# Mutating a nanobody against a Paenibacillaceae HTH LytTR-type domain-containing protein

The target was an HTH LytTR-type domain-containing protein from Paenibacillaceae.

Target sequence: MAGLAVQTRDLYEDFEVERDILFFKLGSHGQVSFHGQNYNLKKRMSADEVQTLTRHASFVRLKSDCYVNAGKVSSIEDDRLYFGAKDAKSLTVSKRQQQLVRERMGR

Starting nanobody, numbered sequentially along the chain: EVQLVESGGGLVQTGDSLRLSCAASGSSRPFSIMAWFRQAPGKQRELVARVSSDETLLYADFAKVRFTISRDTAKQTVYLQMSSLRPEDTAVYYCAVALRREDYWGQGTQVTVSS

Predicted structure:
Amino acid sequence: MAGLAVQTRDLYEDFEVERDILFFKLGSHGQVSFHGQNYNLKKRMSADEVQTLTRHASFVRLKSDCYVNAGKVSSIEDDRLYFGAKDAKSLTVSKRQQQLVRERMGR
Amino acid sequence: EVQLVESGGGLVQTGDSLRLSCAASGSSRPFSIMAWFRQAPGKQRELVARVSSDETLLYADFAKVRFTISRDTAKQTVYLQMSSLRPEDTAVYYCAVALRREDYWGQGTQVTVSS
Repeated sequence: MAGLAVQTRDLYEDFEVERDILFFKLGSHGQVSFHGQNYNLKKRMSADEVQTLTRHASFVRLKSDCYVNAGKVSSIEDDRLYFGAKDAKSLTVSKRQQQLVRERMGR
Repeated sequence: EVQLVESGGGLVQTGDSLRLSCAASGSSRPFSIMAWFRQAPGKQRELVARVSSDETLLYADFAKVRFTISRDTAKQTVYLQMSSLRPEDTAVYYCAVALRREDYWGQGTQVTVSS
């Protein structure tokens, strides 16, 4: 079983921001793009919801529009954050941003 | 009884665009989820994209740049706009919809992308 009896589950699969999301990006008109392991979820959110999201302790602000879940960062190499999986998503970070993330990773 | 009719598939060349459509009938209530899946020869069926009744979109990573899902709730129709098509996008594309945790599937439409 390749886990894809999963076709029905993929149709209904839920996610939780703290548990599942590697980083999110803010777009125009309340659009938020959430980046999971192998998917991208786009949801329009109210100003209050965005404010709550951007204040969440699990997320570190890298740019005005980009927030990373420090608990999901597996390594920092060559000025990039990596999120664990082979072919994993990555984000380019300045040295100051790297230090902020490392402090939140408990290093 | 819910019925789904896919259309828009065909044979195209690398770099072309296609728009798939799926018209759903047999329900007076809006579907909570409308989605596209695909199955290439010898592979398992995989999610391409889905749209929820609140307009939340979810894309597989391979689709997030080149494909756009949308729905027209009044027509009970879901669309998949595919651009920059590649040979690896060759597959049967299936429409799927959900209503109260019951799912319904179309028979699929073939998309073939030649090099």

All structures and binding outcomes here were predicted by computation, and none was measured.

## Candidate 1: E55W

Glu55, in the binder's CDR2, only grazed target Lys42. Replacing it with tryptophan left predicted binding about the same, and the mutation was not kept. Trp55 found no lasting contact, so its large ring probably had nothing to be buried against.

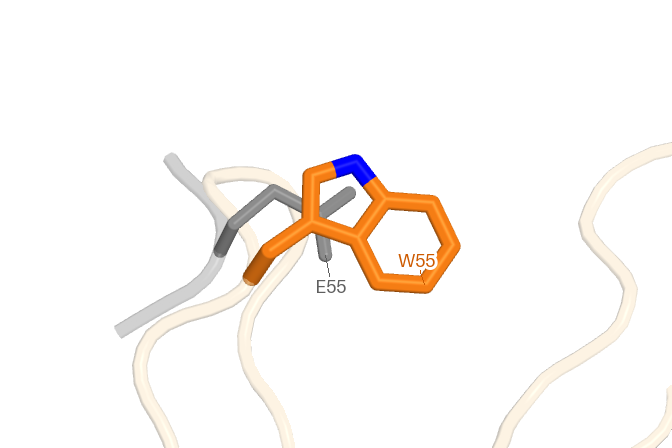
E55W, with the old side chain gray and the new one orange; target residues, blue elsewhere, are too distant to be drawn. These views use one predicted model apiece and draw its polar contacts as dashes; a bond that most other predictions lack is treated as absent in the text.

## Candidate 2: R50F/L58I/Y59M

All three mutations lay in CDR2. Arg50 had hydrogen-bonded to the backbone of target Leu11 and Glu13, Leu58 had rested against target Tyr39, and Tyr59 had shared a backbone hydrogen bond with target Asn40. The candidate was predicted to bind better and became the best design so far.

The pose shifted. Phe50 met the target's helical Thr8 and Tyr12, Ile58 reached Leu41 as well as Tyr39, and Met59 kept the backbone bond. Binder Ser52, Asp54 and Thr56 gathered around target Tyr12, while Ile33 and Phe37 left target Leu11 and Asp54 lost its salt bridge to target Lys43. Burying an aromatic ring against the helix may have outweighed those losses, though this comparison did not separate the mutations.

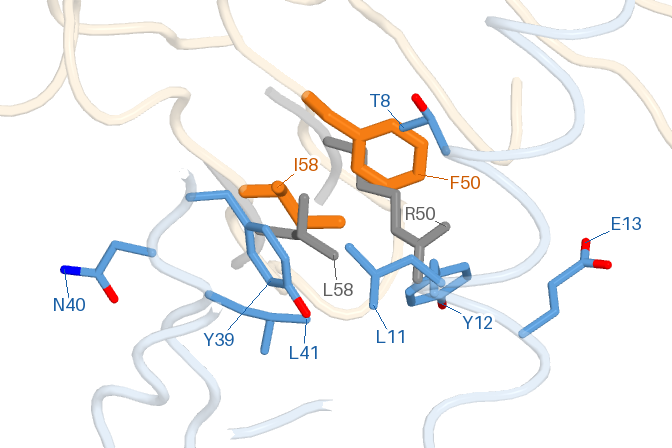
L58I and R50F, with target Thr8, Leu11, Tyr12, Glu13, Tyr39 and Leu41.

## Candidate 3: S52T/A98L/D103E

Ser52 in CDR2 lay against target Tyr12. In CDR3, Ala98 brushed target Arg9, and Asp103 formed a salt bridge with that arginine. Together the mutations were expected to enhance affinity, and all were carried forward.

Thr52 stayed on Tyr12, and Leu98 covered target Leu4, Ala5 and Thr8. Glu103 settled against target Gly3, Leu4 and Ala5, hydrogen-bonding to the backbone of the latter two. Binder Ile33 gained target Leu4 and Thr8, and Gln44 gained target Met1, while Asp54 and Ile58 lost their packing with target Tyr12 and Tyr39, respectively. The longer CDR3 side chains plausibly gripped the start of the helix, leucine covering its side and glutamate capping its exposed backbone NH groups.

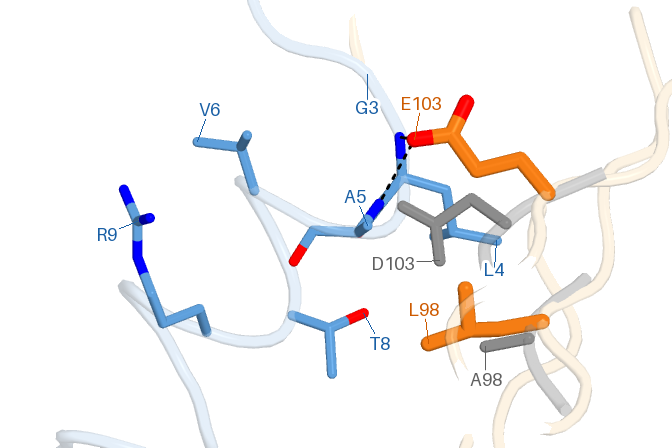
D103E and A98L, with target Gly3, Leu4, Ala5, Thr8 and Arg9.

## Candidate 4: I33V

Ile33 in CDR1 touched target Leu4 and Thr8. Trimming it to valine gave a better predicted binder, which became the best design so far.

Val33 held the same partners with one carbon fewer, perhaps fitting more comfortably beside the helix. Binder Lys64 also no longer sat near the like charge of target Lys89, although the contacts did not show how that followed from the mutation.

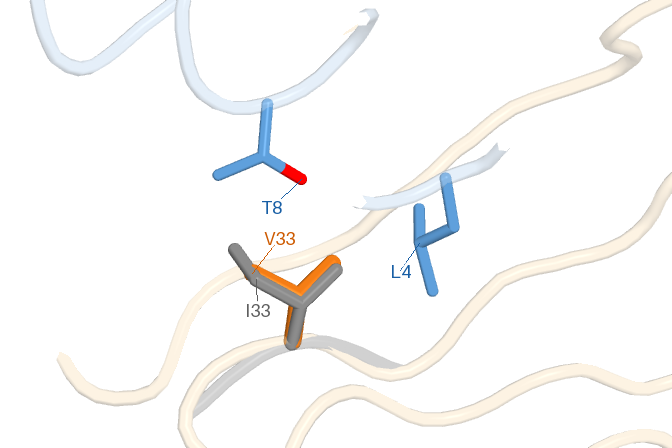
I33V, with target Leu4 and Thr8.

## Candidate 5: R100N

Arg100 in CDR3 had no persistent partner on the target. With asparagine there, expected affinity was essentially unchanged, and arginine stayed. Asn100 made no stable contact either, suggesting that this loop position contributed little to the interface.

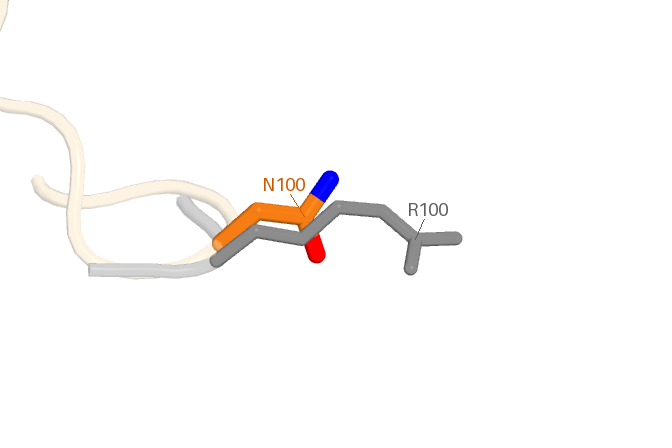
R100N, with no target residue near enough to draw.

## Candidate 6: L57A/L98K/E103Q

Leu57 in CDR2 paired its backbone with that of target Lys42. Leu98 covered target Leu4, Ala5 and Thr8, and Glu103 bonded to the start of the same helix. This candidate was predicted to bind far worse and was dropped.

It could not be placed reliably on the target, so its contacts were unknown. A lysine charge on a largely nonpolar patch and the loss of the capping carboxylate were both plausible causes.

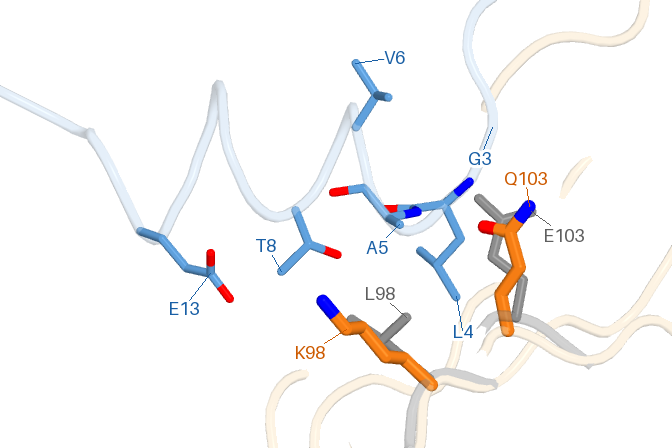
E103Q and L98K overlaid on the earlier design's pose, with target Gly3, Leu4, Ala5, Thr8 and Glu13.

## Candidate 7: F50R/L57E/E103Q

Binder Phe50 by now sat among target Leu4, Gln7, Thr8, Leu11 and Tyr12. Leu57 bonded to the backbone of target Lys42, and Glu103 to that of target Leu4 and Ala5. The mutations were predicted to destabilize the complex severely and were not kept.

No dependable binding mode emerged. Arginine had been accommodated at position 50 in the starting pose, but probably could not replace the ring's packing in this one. The other mutations may have shared the blame.

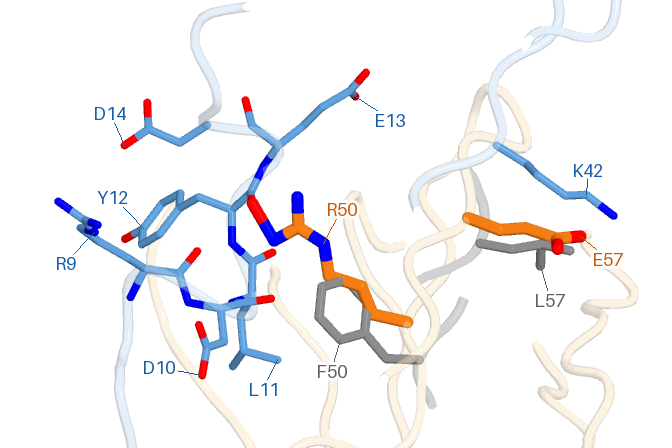
F50R and L57E, with target Arg9 through Asp14 and Lys42.

## Candidate 8: F50L

Here only Phe50 changed, exchanging the ring that touched target Leu4, Gln7, Thr8, Leu11 and Tyr12 for a smaller aliphatic group. The result was a much poorer predicted binder, so phenylalanine stayed.

Leu50 made no sustained contact. Binder Ala35, Leu47 and Glu103 lost their packing against target Leu4, Gln7 and Ala5, respectively, while Phe37 picked up Gln7. Hydrophobicity alone was apparently insufficient: the broad, flat ring seemed to seat the helix for its neighbors too.

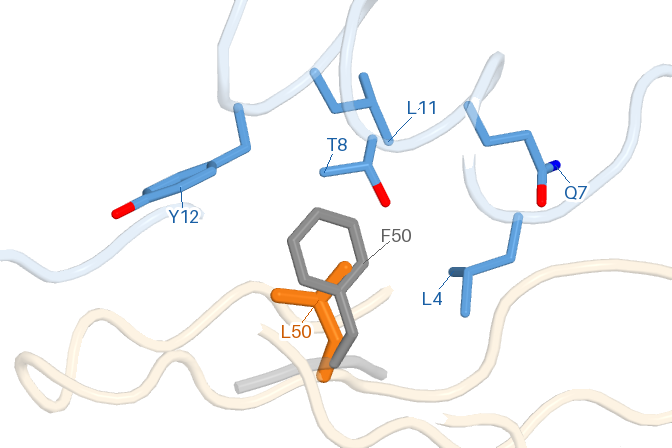
F50L, with target Leu4, Gln7, Thr8, Leu11 and Tyr12.

## Candidate 9: E55L/L57E/L98A

Glu55 skimmed target Lys42, Leu57 bonded to its backbone, and Leu98 lay over target Leu4, Ala5 and Thr8. The combination was expected to reduce affinity sharply and was set aside.

Leu55 and Glu57 behaved like their predecessors, but Ala98 scarcely reached Leu4. Binder Ala35 and Phe50 also lost Leu4, Thr56 lost target Lys43, and Phe37 gained target Gln7. The contacts pointed toward a gap left at position 98, although that mutation was not tested alone.

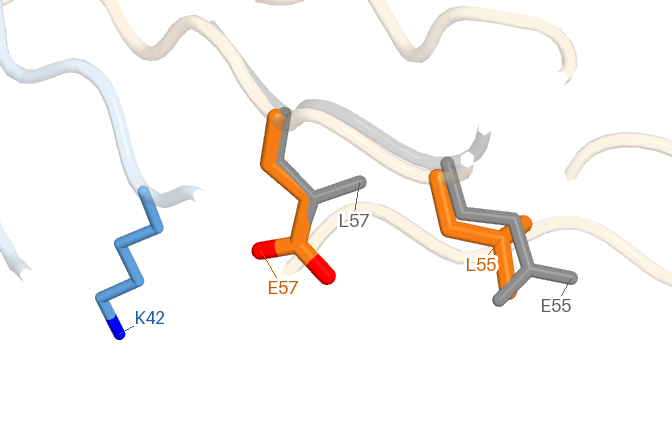
L57E and E55L, with target Lys42.

## Candidate 10: D54Y

In the best design so far, Asp54 of CDR2 leaned on target Tyr12 and hydrogen-bonded to it. The tyrosine variant was expected to be a far weaker binder and was discarded.

Its position on the target was uncertain. A bulky ring may have crowded Tyr12 while removing a well-placed hydrogen-bond acceptor. Unlike neighboring position 55, this site seemed to have little room for an aromatic residue.

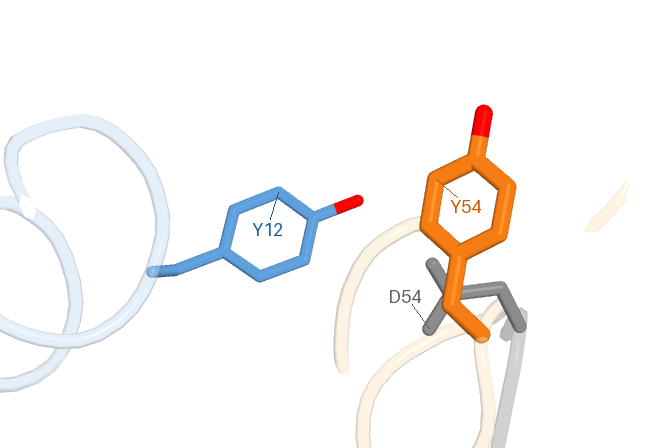
D54Y, with target Tyr12.

## Candidate 11: F50L/T52F/L98F

Phe50 spanned the target's helical face from Leu4 to Tyr12, Thr52 touched Tyr12, and Leu98 covered Leu4, Ala5 and Thr8. With these three replaced, the nanobody was predicted to bind much worse, and none of the mutations was kept.

There was no trustworthy pose to inspect. F50L had been damaging by itself, and adding rings at two other positions evidently did not make up for it.

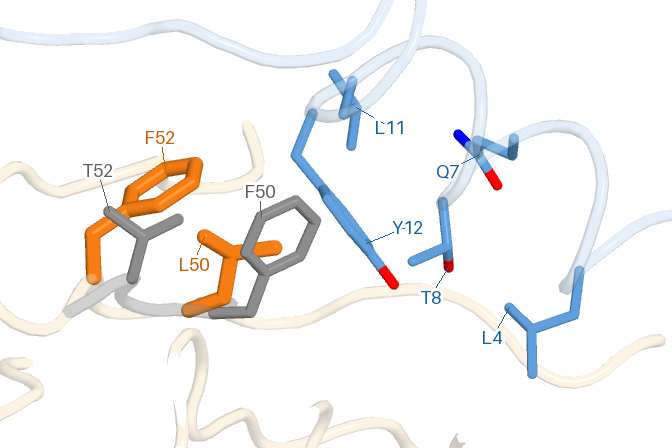
F50L and T52F, with target Leu4, Gln7, Thr8, Leu11 and Tyr12.

## Candidate 12: V33I/L57E/L98A

Binder Val33 and Leu98 both touched target Leu4 and Thr8, with Leu98 also on Ala5, while Leu57 paired with target Lys42. A large destabilization of the complex was predicted, and the best design so far stood.

Ile33 and Glu57 preserved the old contacts, whereas Ala98 hardly met Leu4. The changes elsewhere matched candidate 9, including the loss of Leu4 by binder Ala35 and Phe50. That implicated the shared L57E/L98A pair, most visibly the shortened side chain at 98, though the added charge at 57 could not be cleared.

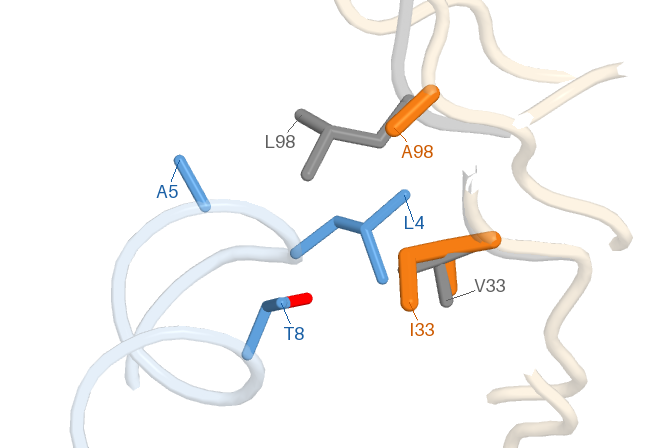
V33I and L98A, with target Leu4, Ala5 and Thr8.

## Candidate 13: R29E

Arg29 in CDR1 made no consistent contact with the target. Reversing its charge made little difference to predicted binding, and the mutation was not adopted. Glu29 was equally unengaged, probably too far away for its charge to matter.

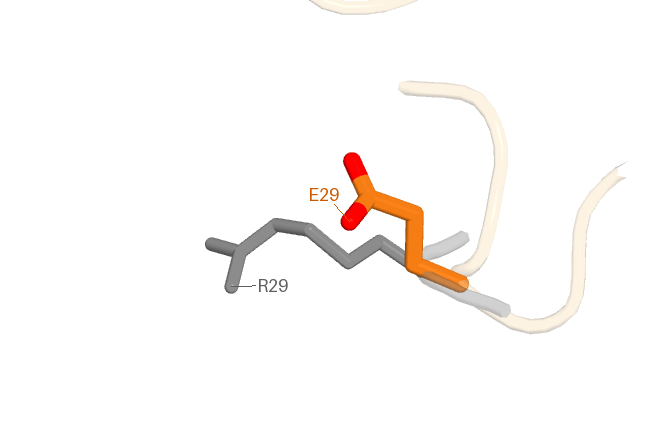
R29E, with no target residue near enough to draw.

## Candidate 14: E103Q

Glu103 nestled against target Gly3, Leu4 and Ala5 and hydrogen-bonded to the Leu4 and Ala5 backbone. Its neutral counterpart, glutamine, was expected to reduce affinity greatly, so glutamate remained.

The model found no convincing pose. Because the two side chains are nearly the same size, the charged carboxylate was the likely requirement. A helix's amino end offers free NH groups and a partial positive charge, both suited to an acid. This mutation alone could also have accounted for candidates 6 and 7.

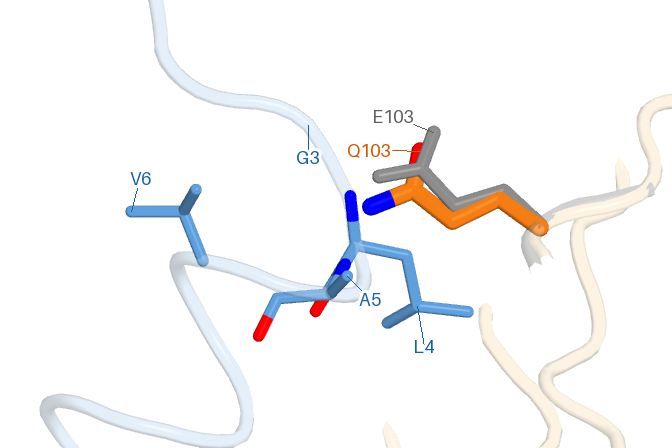
E103Q overlaid on the earlier design's pose, with target Gly3, Leu4, Ala5 and Val6.

## Candidate 15: F50Y/T52S/L98V

These conservative mutations altered Phe50 on the target's helical face, Thr52 beside target Tyr12, and Leu98 over target Leu4, Ala5 and Thr8. They produced a far poorer predicted binder and were not retained.

Without a reliable pose, the cause stayed open. The tyrosine hydroxyl may have lacked room or a partner, and the smaller serine and valine may have loosened the packing.

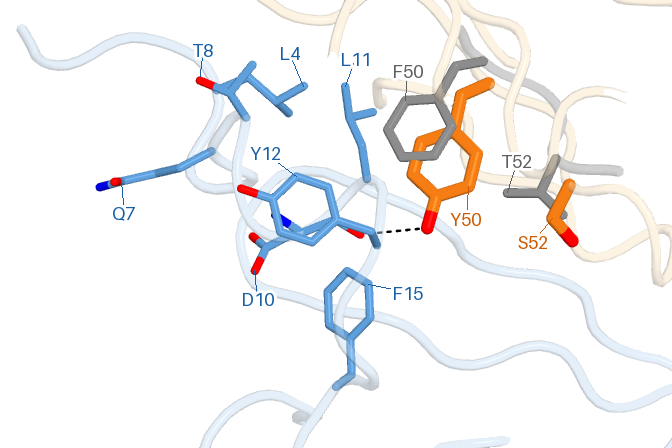
F50Y and T52S, with target Leu4, Gln7, Thr8, Asp10, Leu11, Tyr12 and Phe15.

## Candidate 16: V33I/I58E/R101F

Val33 touched target Leu4 and Thr8, Ile58 lay against target Leu11 and Leu41, and Arg101 in CDR3 formed a salt bridge with target Glu13. The candidate was expected to be a much weaker binder and was dropped.

Its contacts could not be modeled with confidence. It reversed the favorable I33V, put a charge where two target leucines had been covered, and removed a salt bridge, any of which could have contributed.

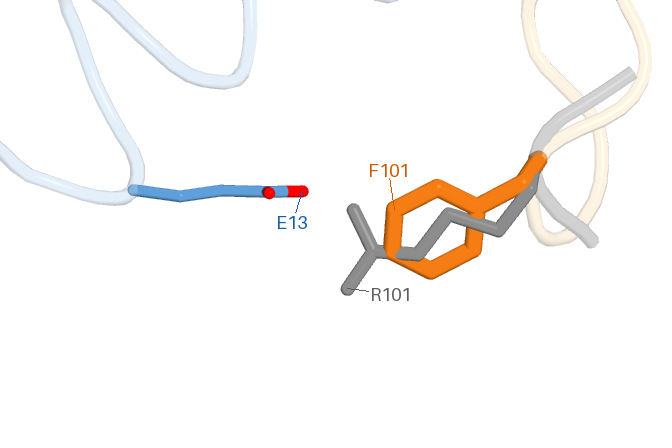
R101F overlaid on the earlier design's pose, with target Glu13.

## Candidate 17: F50R/I58L/E103H

Phe50 covered the target's helical face, Ile58 bridged target Leu11 and Leu41, and Glu103 held the backbone of target Leu4 and Ala5. These mutations were predicted to destabilize the complex greatly and were not kept.

The pose shifted toward contacts like those of the starting design. Arg50 bonded to the backbone of target Asp10 and Leu11, Leu58 touched target Tyr39 and Leu41, and His103 moved to target Leu11 and Tyr12. Binder Phe37 regained Leu11, Leu98 met Tyr12, and Asp54 recovered its salt bridge to target Lys43. Meanwhile Val33 and Ala35 let go of target Leu4, and Val33 also of Thr8. Without the ring and the acid, the binder apparently lost its hold on the start of the helix.

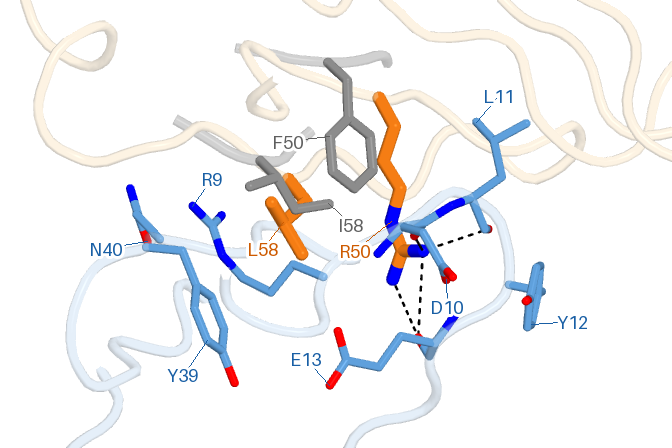
F50R and I58L, with target Arg9 through Glu13, Tyr39 and Asn40.

## What the predictions favored

The best design overall was candidate 4, carrying I33V/R50F/S52T/L58I/Y59M/A98L/D103E. It was predicted to bind far better than the starting nanobody, with a confidently modeled interface.

Final sequence: EVQLVESGGGLVQTGDSLRLSCAASGSSRPFSVMAWFRQAPGKQRELVAFVTSDETLIMADFAKVRFTISRDTAKQTVYLQMSSLRPEDTAVYYCAVLLRREEYWGQGTQVTVSS

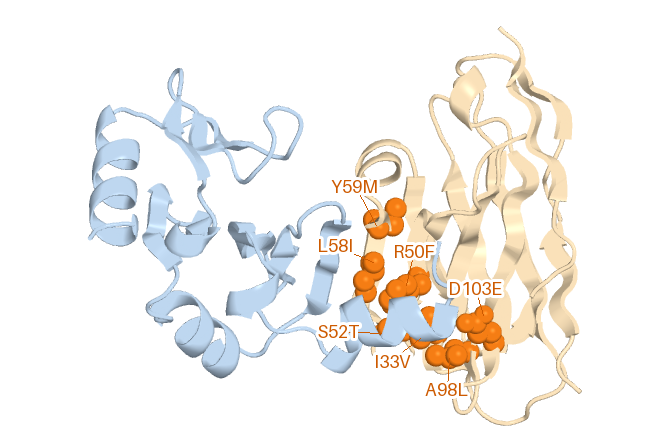
The whole final complex, with the target pale blue, the binder pale orange and side chains that differ from the start as orange spheres.

The predictions favored a binder that gripped the target's helical stretch from Leu4 to Glu13 while pairing with its strand around Asn40. Single mutations gave the firmest evidence: phenylalanine at binder position 50 to cover the helical face, glutamate at 103 to cap its start, aspartate at 54 beside target Tyr12, and a compact valine at 33. Leu98, Thr52 and a nonpolar Ile58 were supported only in combinations, as was the Arg101 salt bridge.

Along the strand, binder residues 57, 59 and 61 made backbone hydrogen bonds to target Lys42, Asn40 and Asn38. Asp61, which was never varied, also formed a salt bridge with target Lys89.

The predictions disfavored replacing the ring at 50, neutralizing 103 or putting a bulky ring at 54. Combinations that shrank, enlarged or charged 98, or charged 58, also fared poorly. Single mutations at 29, 55 and 100, which had little or no contact with the target, brought no predicted gain.